Scientist: The target is a cyanovirin-N domain-containing protein from Hypocreomycetidae, possibly just one domain of it: MRFVITLLPFILPVLASDHKACDCQINDGNGWKYDWQLTFNVCADNYEKTAEYDNGAGRCIANPHVRLDGNRFYGNCKNLAQKGWYPVVNGAVDTTQPKIYAKQGGSGCYN

The starting binder is a nanobody, numbered sequentially rather than by an antibody scheme: QVQLVESGGGLVQAGGSLRLSCTASGRIDDSWATAWFRQAPGKEREFLATVRWRRGRTYYMDSVKGRFTISRDKGKNTVYLQMDSLKPEDTAVYYCTAMNNLRLDEEYWGQGTQVTVSS

Predicted starting complex, target first:
């Protein structure tokens, strides 16, 4: 019997890691859901010169000359969700409030 | 659909000033950002500055910061680039762009206006 199993690695296309916009999501055991305050915190903390949180879109929107790295944005959402993030009050992160935590953080990115 | 038309380019001596305008034919609102790019002969297109329309927040590349000023006028559906202290290396075709933060595939470009800075 001359059957050769070719183990070709499935190179799944990694979704392009460069995106116009990203947001954060959380999962507390009830499925993934978008979280606007985590998104705002991540955008303000990590992207001050390269992006801005847009209230209309609810997303961190890259400046025209850059793109957001999806893996890095995912890591930022994940890490801050576990470390704890602050509520947004009057358009700004309010560190006088208690931190919010989630079991899992993640992201979605868009072109 | 949005169409962008630049104007205000021309010939100017080094140290001089120009003001570029870019008027949009369709509605630009708070969910948009507009920007200026330039392309000199034989070079890649270079980002210069952007303004976000919701609150007027701006960002500048270091090469033009302090010399160029981007602004927008919501009432006139227009973005401007004030260029001061012009140098021969600022000679290029200048393009405006507009991006819709709610529909990311909506990105529009003008046809450009020539700026020539002589020594």
């Amino acid at each position: 019997m001359r059957f050769v199993i070719t183990l070709l690695p499935f190179i799944l296309p990694v979704l392009a890691s460069d995106h116009k916009a990203c947001d954060c999501q959380i999962n507390d055991g009830n499925g993934w859901k978008y979280d606007w305050q985590l998104t705002f915190n991540v955008c303000a903390d990590n992207y001050e010169k390269t992006a801005e949180y847009d209230n209309g879109a609810g997303r961190c929107i890259a400046n025209p000359h850059v793109r957001l790295d999806g893996n890095r944005f995912y890591g930022n959402c994940k890490n801050l969700a576990q470390k704890g993030w602050y509520p947004v009050v009057n358009g700004a992160v309010d560190t006088t409030q208690p931190k919010i935590y989630a079991k899992q953080g993640g992201s979605g990115c868009y072109n | 659909q949005v169409q962008l038309v630049e104007s205000g380019g021309g010939l100017v001596q080094a140290g001089g000033s120009l003001r570029l305008s870019c008027t949009a034919s369709g509605r630009i609102d708070d969910s948009w950002a507009t920007a200026w790019f330039r392309q000199a002969p034989g070079k890649e297109r270079e980002f210069l500055a952007t303004v976000r329309w919701r609150r007027g927040r701006t960002y500048y590349m270091d090469s033009v910061k302090g010399r160029f000023t981007i602004s927008r006028d919501k009432g006139k559906n227009t973005v401007y680039l004030q260029m001061d202290s012009l140098k021969p290396e600022d000679t290029a075709v200048y393009y405006c762009t507009a991006m819709n933060n709610l529909r990311l595939d909506e990105e529009y470009w003008g046809q450009g206006t020539q700026v020539t800075v002589s020594s």

How does it sit?

Colleague: All structures and changes in binding here are computed, not measured. The binder's A35, F37, F47, T50 and M99 surround the target's loop residue P64. In CDR2, R52, R54 and R57 pair with an acidic target strand carrying E52 and D54. In CDR3, N101 hydrogen-bonds to target D54, L102 lies against target G56 and A57, and L104 and E107 meet target K20.

Scientist: Does R54S with N101L in the binder help or hurt?

Colleague: It hurts predicted binding badly. Serine cannot keep R54's salt bridge to target D54. Leucine might still rest on target I61 as N101 does, but cannot hydrogen-bond to D54. Losing both links may be the cause, though the mutant has no reliable pose to confirm it.

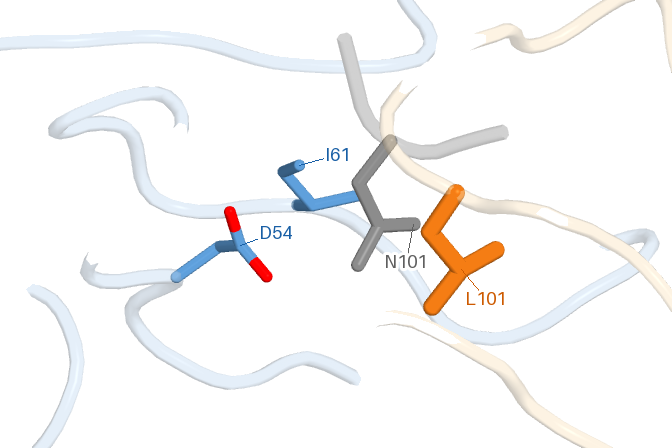
N101L beside target D54 and I61, with the old side chain gray, the new one orange and target residues blue. The close-ups each come from a single predicted structure, whose polar contacts are dashed; the discussion ignores those that don't recur across predictions.

Scientist: Consider R52K, N101H and L104E. Do they raise, lower or preserve binding?

Colleague: They are predicted to lower it sharply. R52 forms a salt bridge with target E52 and hydrogen bonds to N63 and the backbone of I61 and A62, a network lysine probably cannot copy. Glutamate puts a charge where L104 nestles against target K20, Y110 and N111. The new contacts are uncertain, and no single substitution can be blamed.

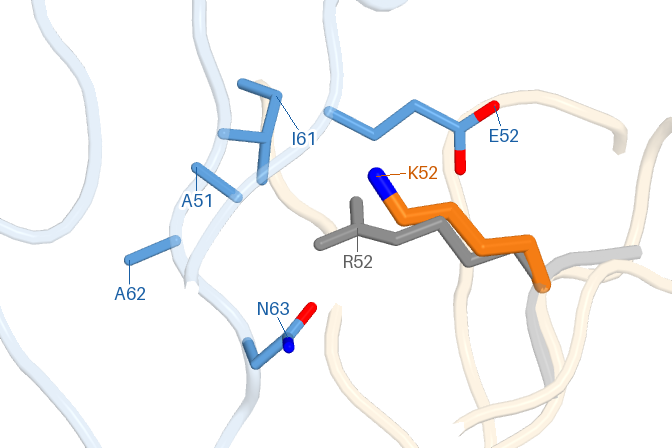
R52K laid onto the parent pose, near target E52, I61, A62 and N63.

Scientist: If the T50L, R52K, L104Y mutant were made, would it lose grip?

Colleague: Yes, its modelled grip loosens greatly. T50 sits against target P64 and L104 against target Y110, and both replacements are larger. Crowding is plausible, as is disruption of R52's bonds, but no dependable pose separates these explanations.

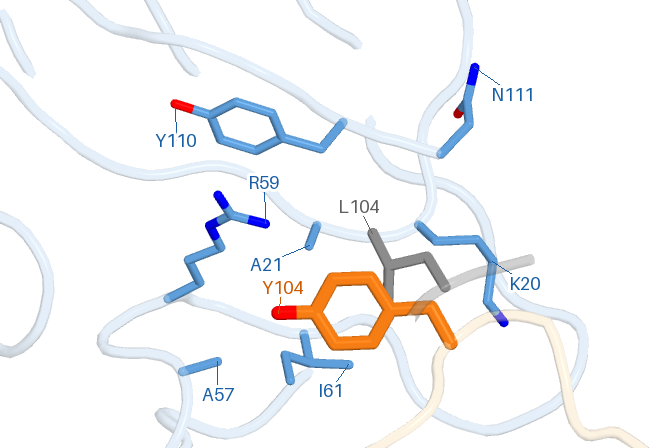
L104Y among target K20, A21, Y110 and N111.

Scientist: Do N101Q and L102V help or hurt?

Colleague: They hurt, by a wide predicted margin. Glutamine keeps the amide that N101 offers target D54 but adds a carbon, while valine shortens L102's reach toward target G56 and A57. With the chemistry conserved, I infer that length and shape matter in at least one place.

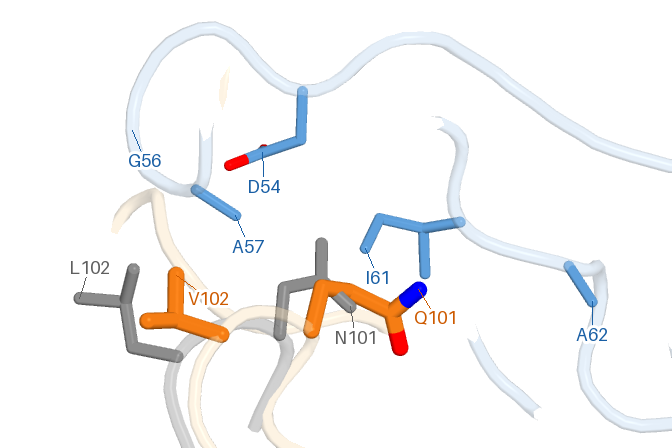
N101Q and L102V overlaid on the parent pose, with target D54, G56, A57 and I61.

Scientist: Take T50S, R52K and Y59R. Does binding rise, fall or hold?

Colleague: Predicted binding falls steeply. Serine removes a methyl group beside target P64, lysine alters the bonding around target N63, and arginine replaces a ring resting on target K49 and H65. A positive charge near K49 could be unwelcome, although the mutant cannot be placed with confidence.

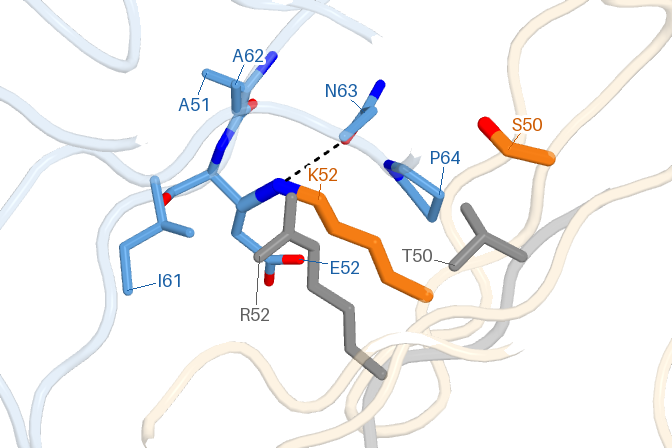
R52K and T50S near target E52, N63 and P64.

Scientist: Would a mutant with A35G, N101K and L104D lose its hold?

Colleague: Yes, its hold is expected to be far weaker. Glycine takes away A35's methyl contact with target P64. Lysine could in principle pair with target D54, but is much longer than N101, and aspartate lacks the greasy surface that L104 presents to target K20 and Y110. Offering opposite charges apparently does not suffice.

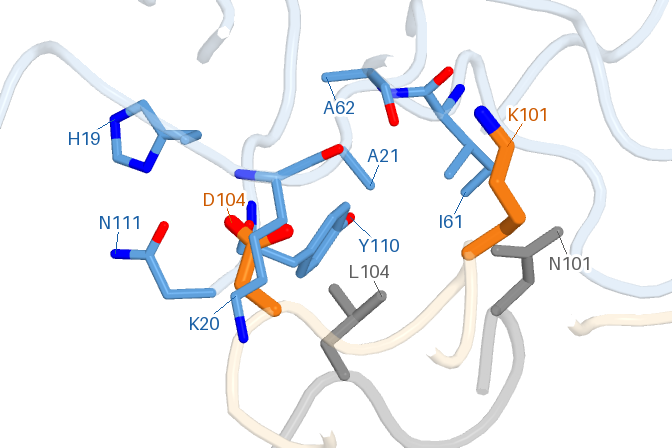
L104D and N101K laid onto the parent pose, with target K20, A21, I61 and Y110.

Scientist: Do R54K, R55T and R57S help or hurt?

Colleague: They hurt severely in the prediction. Lysine keeps the charge that faces target D54, and R55 only grazes target N55. Serine gives up R57's salt bridge to target E52 and is probably too short for its other contacts, including a hydrogen bond to the target's E48 backbone. That is a possible cause, but it is not isolated.

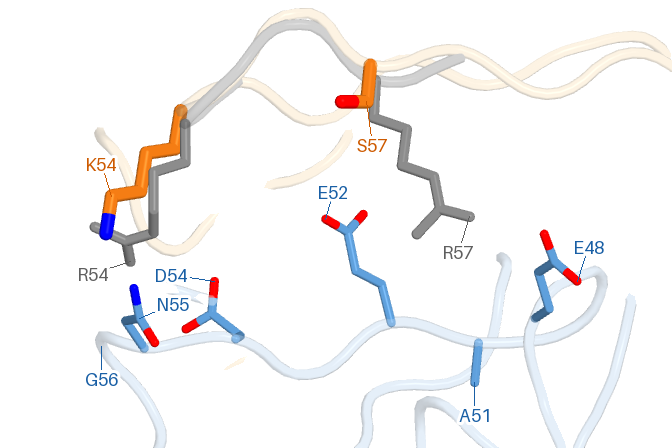
R57S and R54K overlaid on the parent pose, near target E48, E52, D54 and N55.

Scientist: Consider R57Q with L104I. Is binding raised, lowered or preserved?

Colleague: Computed binding is much lower. Glutamine removes the charge facing target E52, and isoleucine moves a branch closer to the backbone, where L104 hydrogen-bonds to target K20. Either might disturb the fit, and there is no trustworthy pose to say which.

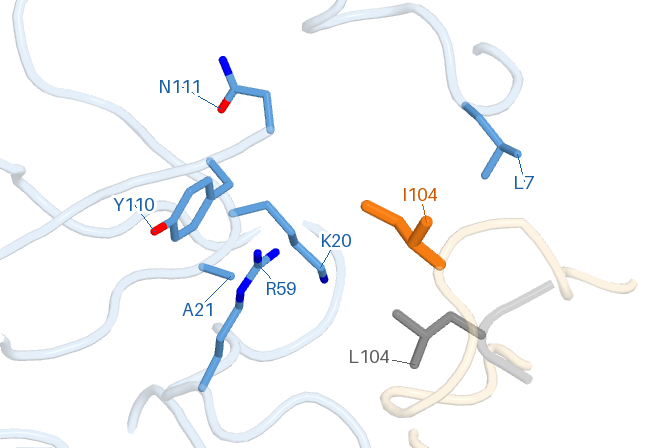
L104I beside target K20, A21, Y110 and N111.

Scientist: With R54T and L102A, would the binder lose grip?

Colleague: Yes, it is predicted to lose a great deal. Threonine cannot form R54's salt bridge to target D54, and alanine removes most of the side chain covering target G56 and A57. Such small residues leave backbone exposed, which may take a leucine's reach to cover.

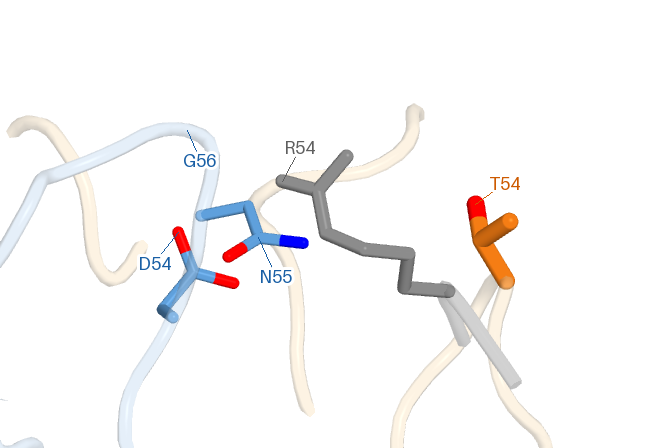
R54T laid onto the parent pose, beside target D54, N55 and G56.

Scientist: Does combining R52A, R54F and Y59E help or hurt?

Colleague: It hurts modelled binding heavily. The arginines at 52 and 54 that pair with target E52 and D54 become nonpolar, and the ring against target K49 and H65 becomes an acid. No clear pose emerges, but the acidic strand plausibly has too few polar partners left.

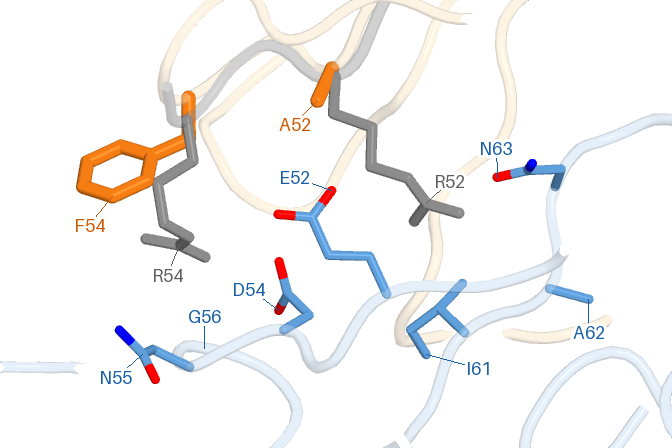
R52A and R54F overlaid on the parent pose, with target E52, D54, I61 and N63.

Scientist: Take R54Q, R57H and Y59V. Do they raise, lower or preserve binding?

Colleague: They raise predicted binding, and this mutant replaces the starting design as the parent sequence. Instead of a salt bridge to target D54, Q54 makes hydrogen bonds to target E52 and the backbone of Y53 and N55. H57 hydrogen-bonds to E52, replacing arginine's salt bridge and its bond to target E48. V59 only brushes target K49 and N63, where tyrosine lay against K49 and H65.

Elsewhere, L104 gains contact with target A21, F47 leaves target P64, and R52 loses its salt bridge. Well-placed hydrogen bonds seem able to replace charge pairs on this strand, though the three substitutions share the credit.

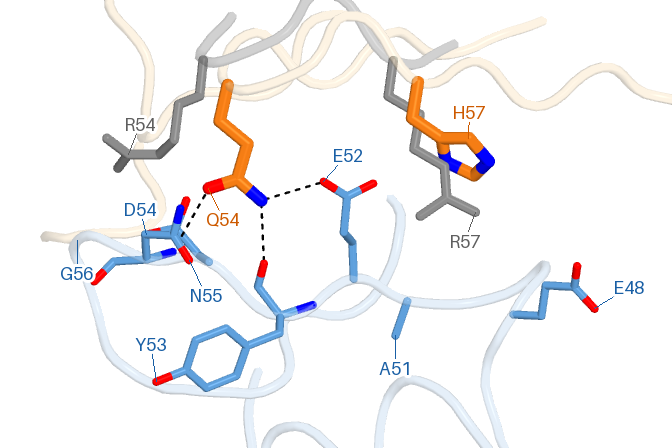
R54Q and R57H with target E48, E52, Y53, D54 and N55.

Scientist: If that parent took Q54S, V59Y and N101L, would its grip loosen?

Colleague: Yes, drastically, according to the prediction. Serine may be too short for Q54's bonds along the target strand, and leucine again removes N101's hydrogen bond to target D54. Restoring tyrosine near target K49 does not rescue the mutant, and its own effect is unclear.

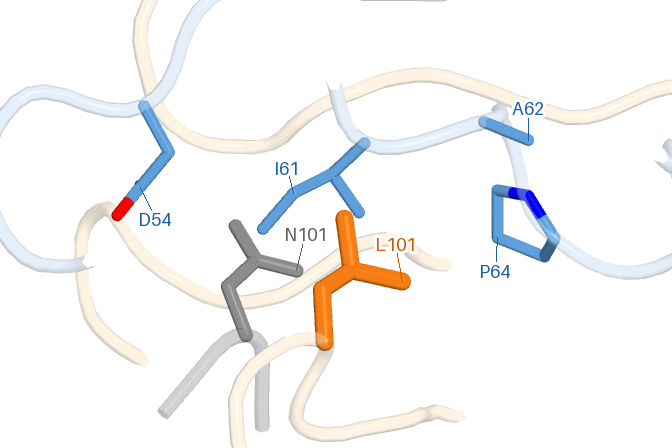
N101L near target D54, I61, A62 and P64.

Scientist: Do T50V and L104A help or hurt?

Colleague: They are expected to hurt a lot. Valine keeps T50's shape but swaps its hydroxyl for a methyl beside target N63 and P64. Alanine strips away most of the side chain touching target K20, A21, Y110 and N111. Lost polarity or lost packing could each be responsible.

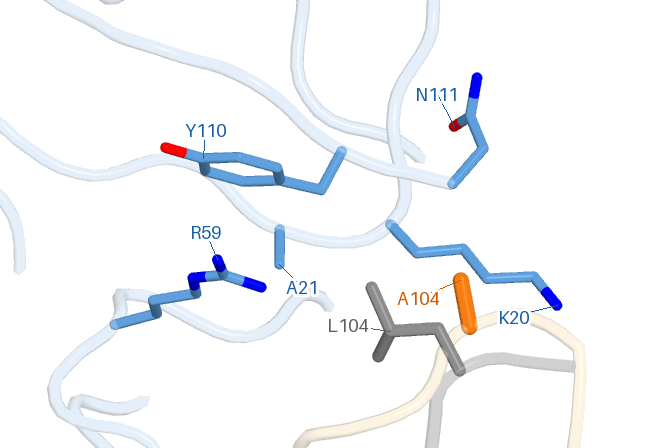
L104A laid onto the parent pose, among target K20, A21, Y110 and N111.

Scientist: Consider S31R, W32Y and V59Y. Does binding rise, fall or hold?

Colleague: Computed binding falls a long way. In the parent, S31 of CDR1 hydrogen-bonds to target D54, W32 makes no consistent target contact, and V59 skims target K49. Arginine may be too bulky, or tryptophan may support the loop, but without a credible pose the contacts don't settle it.

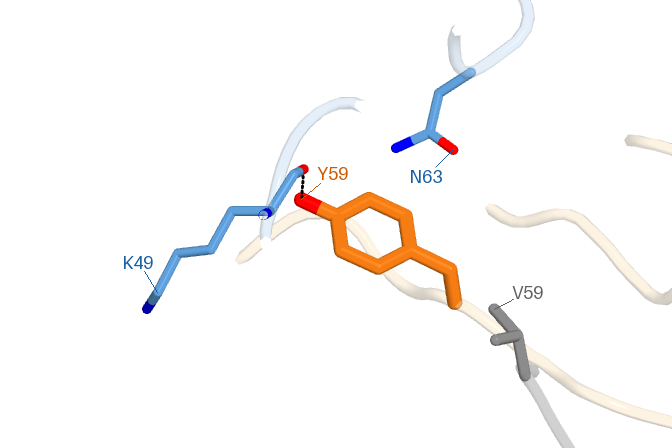
V59Y beside target K49 and N63.

Scientist: Would the R52Q, M99S mutant lose grip?

Colleague: No, its predicted grip tightens, and it becomes the parent sequence. Q52 still rests on target E52 and hydrogen-bonds to N63, while giving up arginine's bonds to the target backbone at I61 and A62. Position 99 stays marginal, grazing target P64 instead of I61 and A62.

Meanwhile, binder R55 gains a salt bridge with target E52 and a hydrogen bond to the Y53 backbone, as Q54 releases E52 and settles against target N55. This rearrangement may explain the gain, though neither substitution is seen alone.

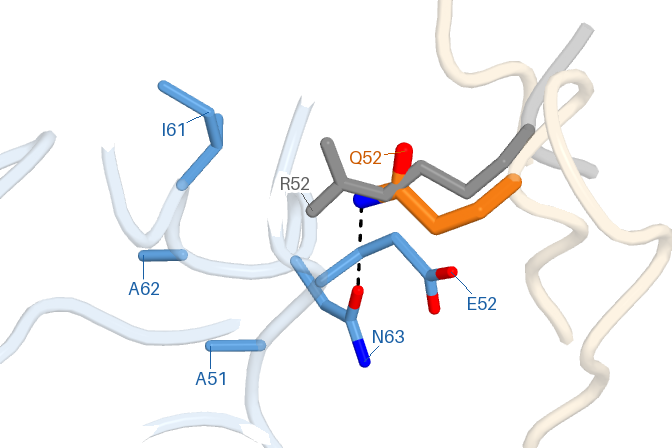
R52Q with target E52, I61, A62 and N63.

Scientist: Does S31H with L104F help or hurt?

Colleague: It hurts predicted binding greatly. Yet H31 keeps serine's hydrogen bond to target D54 and adds packing there, and F104 touches target K20, A21, Y110 and N111 just as leucine does. The contacts alone don't explain the loss. The binder does shift on the target, perhaps to accommodate the larger rings.

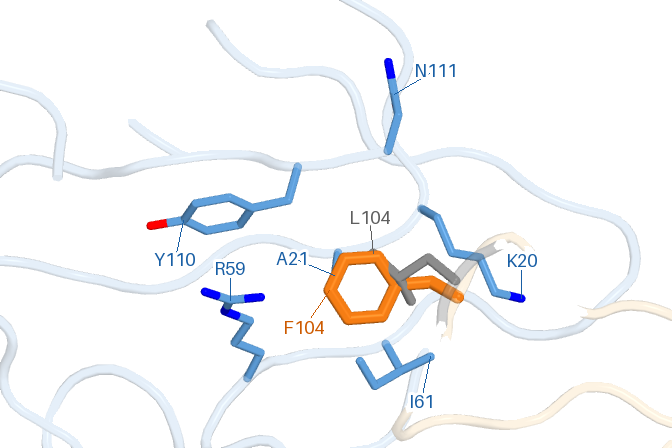
L104F among target K20, A21, Y110 and N111.

Scientist: Which design is best overall?

Colleague: The one carrying R52Q, R54Q, R57H, Y59V and M99S. Its interface is confidently modelled, and it is predicted to bind far better than the start.

Its sequence is: QVQLVESGGGLVQAGGSLRLSCTASGRIDDSWATAWFRQAPGKEREFLATVQWQRGHTVYMDSVKGRFTISRDKGKNTVYLQMDSLKPEDTAVYYCTASNNLRLDEEYWGQGTQVTVSS

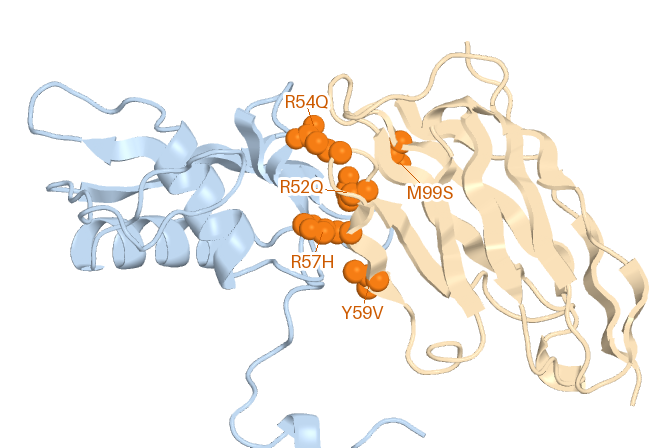
The final complex, with the target pale blue, the binder pale orange and side chains that differ from the start as orange spheres.

Scientist: So what does this target want from a binder?

Colleague: Along the target's E52 to N55 stretch, the predictions favor hydrogen-bonding side chains over a cluster of arginines: binder Q52, Q54 and H57, with R55 supplying a salt bridge. They favor small polar S31 and N101 at target D54, compact A33, A35 and T50 around target P64, F47 against target H65, and V59 beside target K49. Leucines complete the interface, L102 over target G56 and A57, and L104 against target K20, A21, Y110 and N111.

They argue against replacing the binder's T50, N101, L102 or L104, even with similar residues, against enlarging S31, and against stripping polar groups from CDR2. Every mutant combines substitutions, so these are patterns across the predictions rather than proven rules for single positions.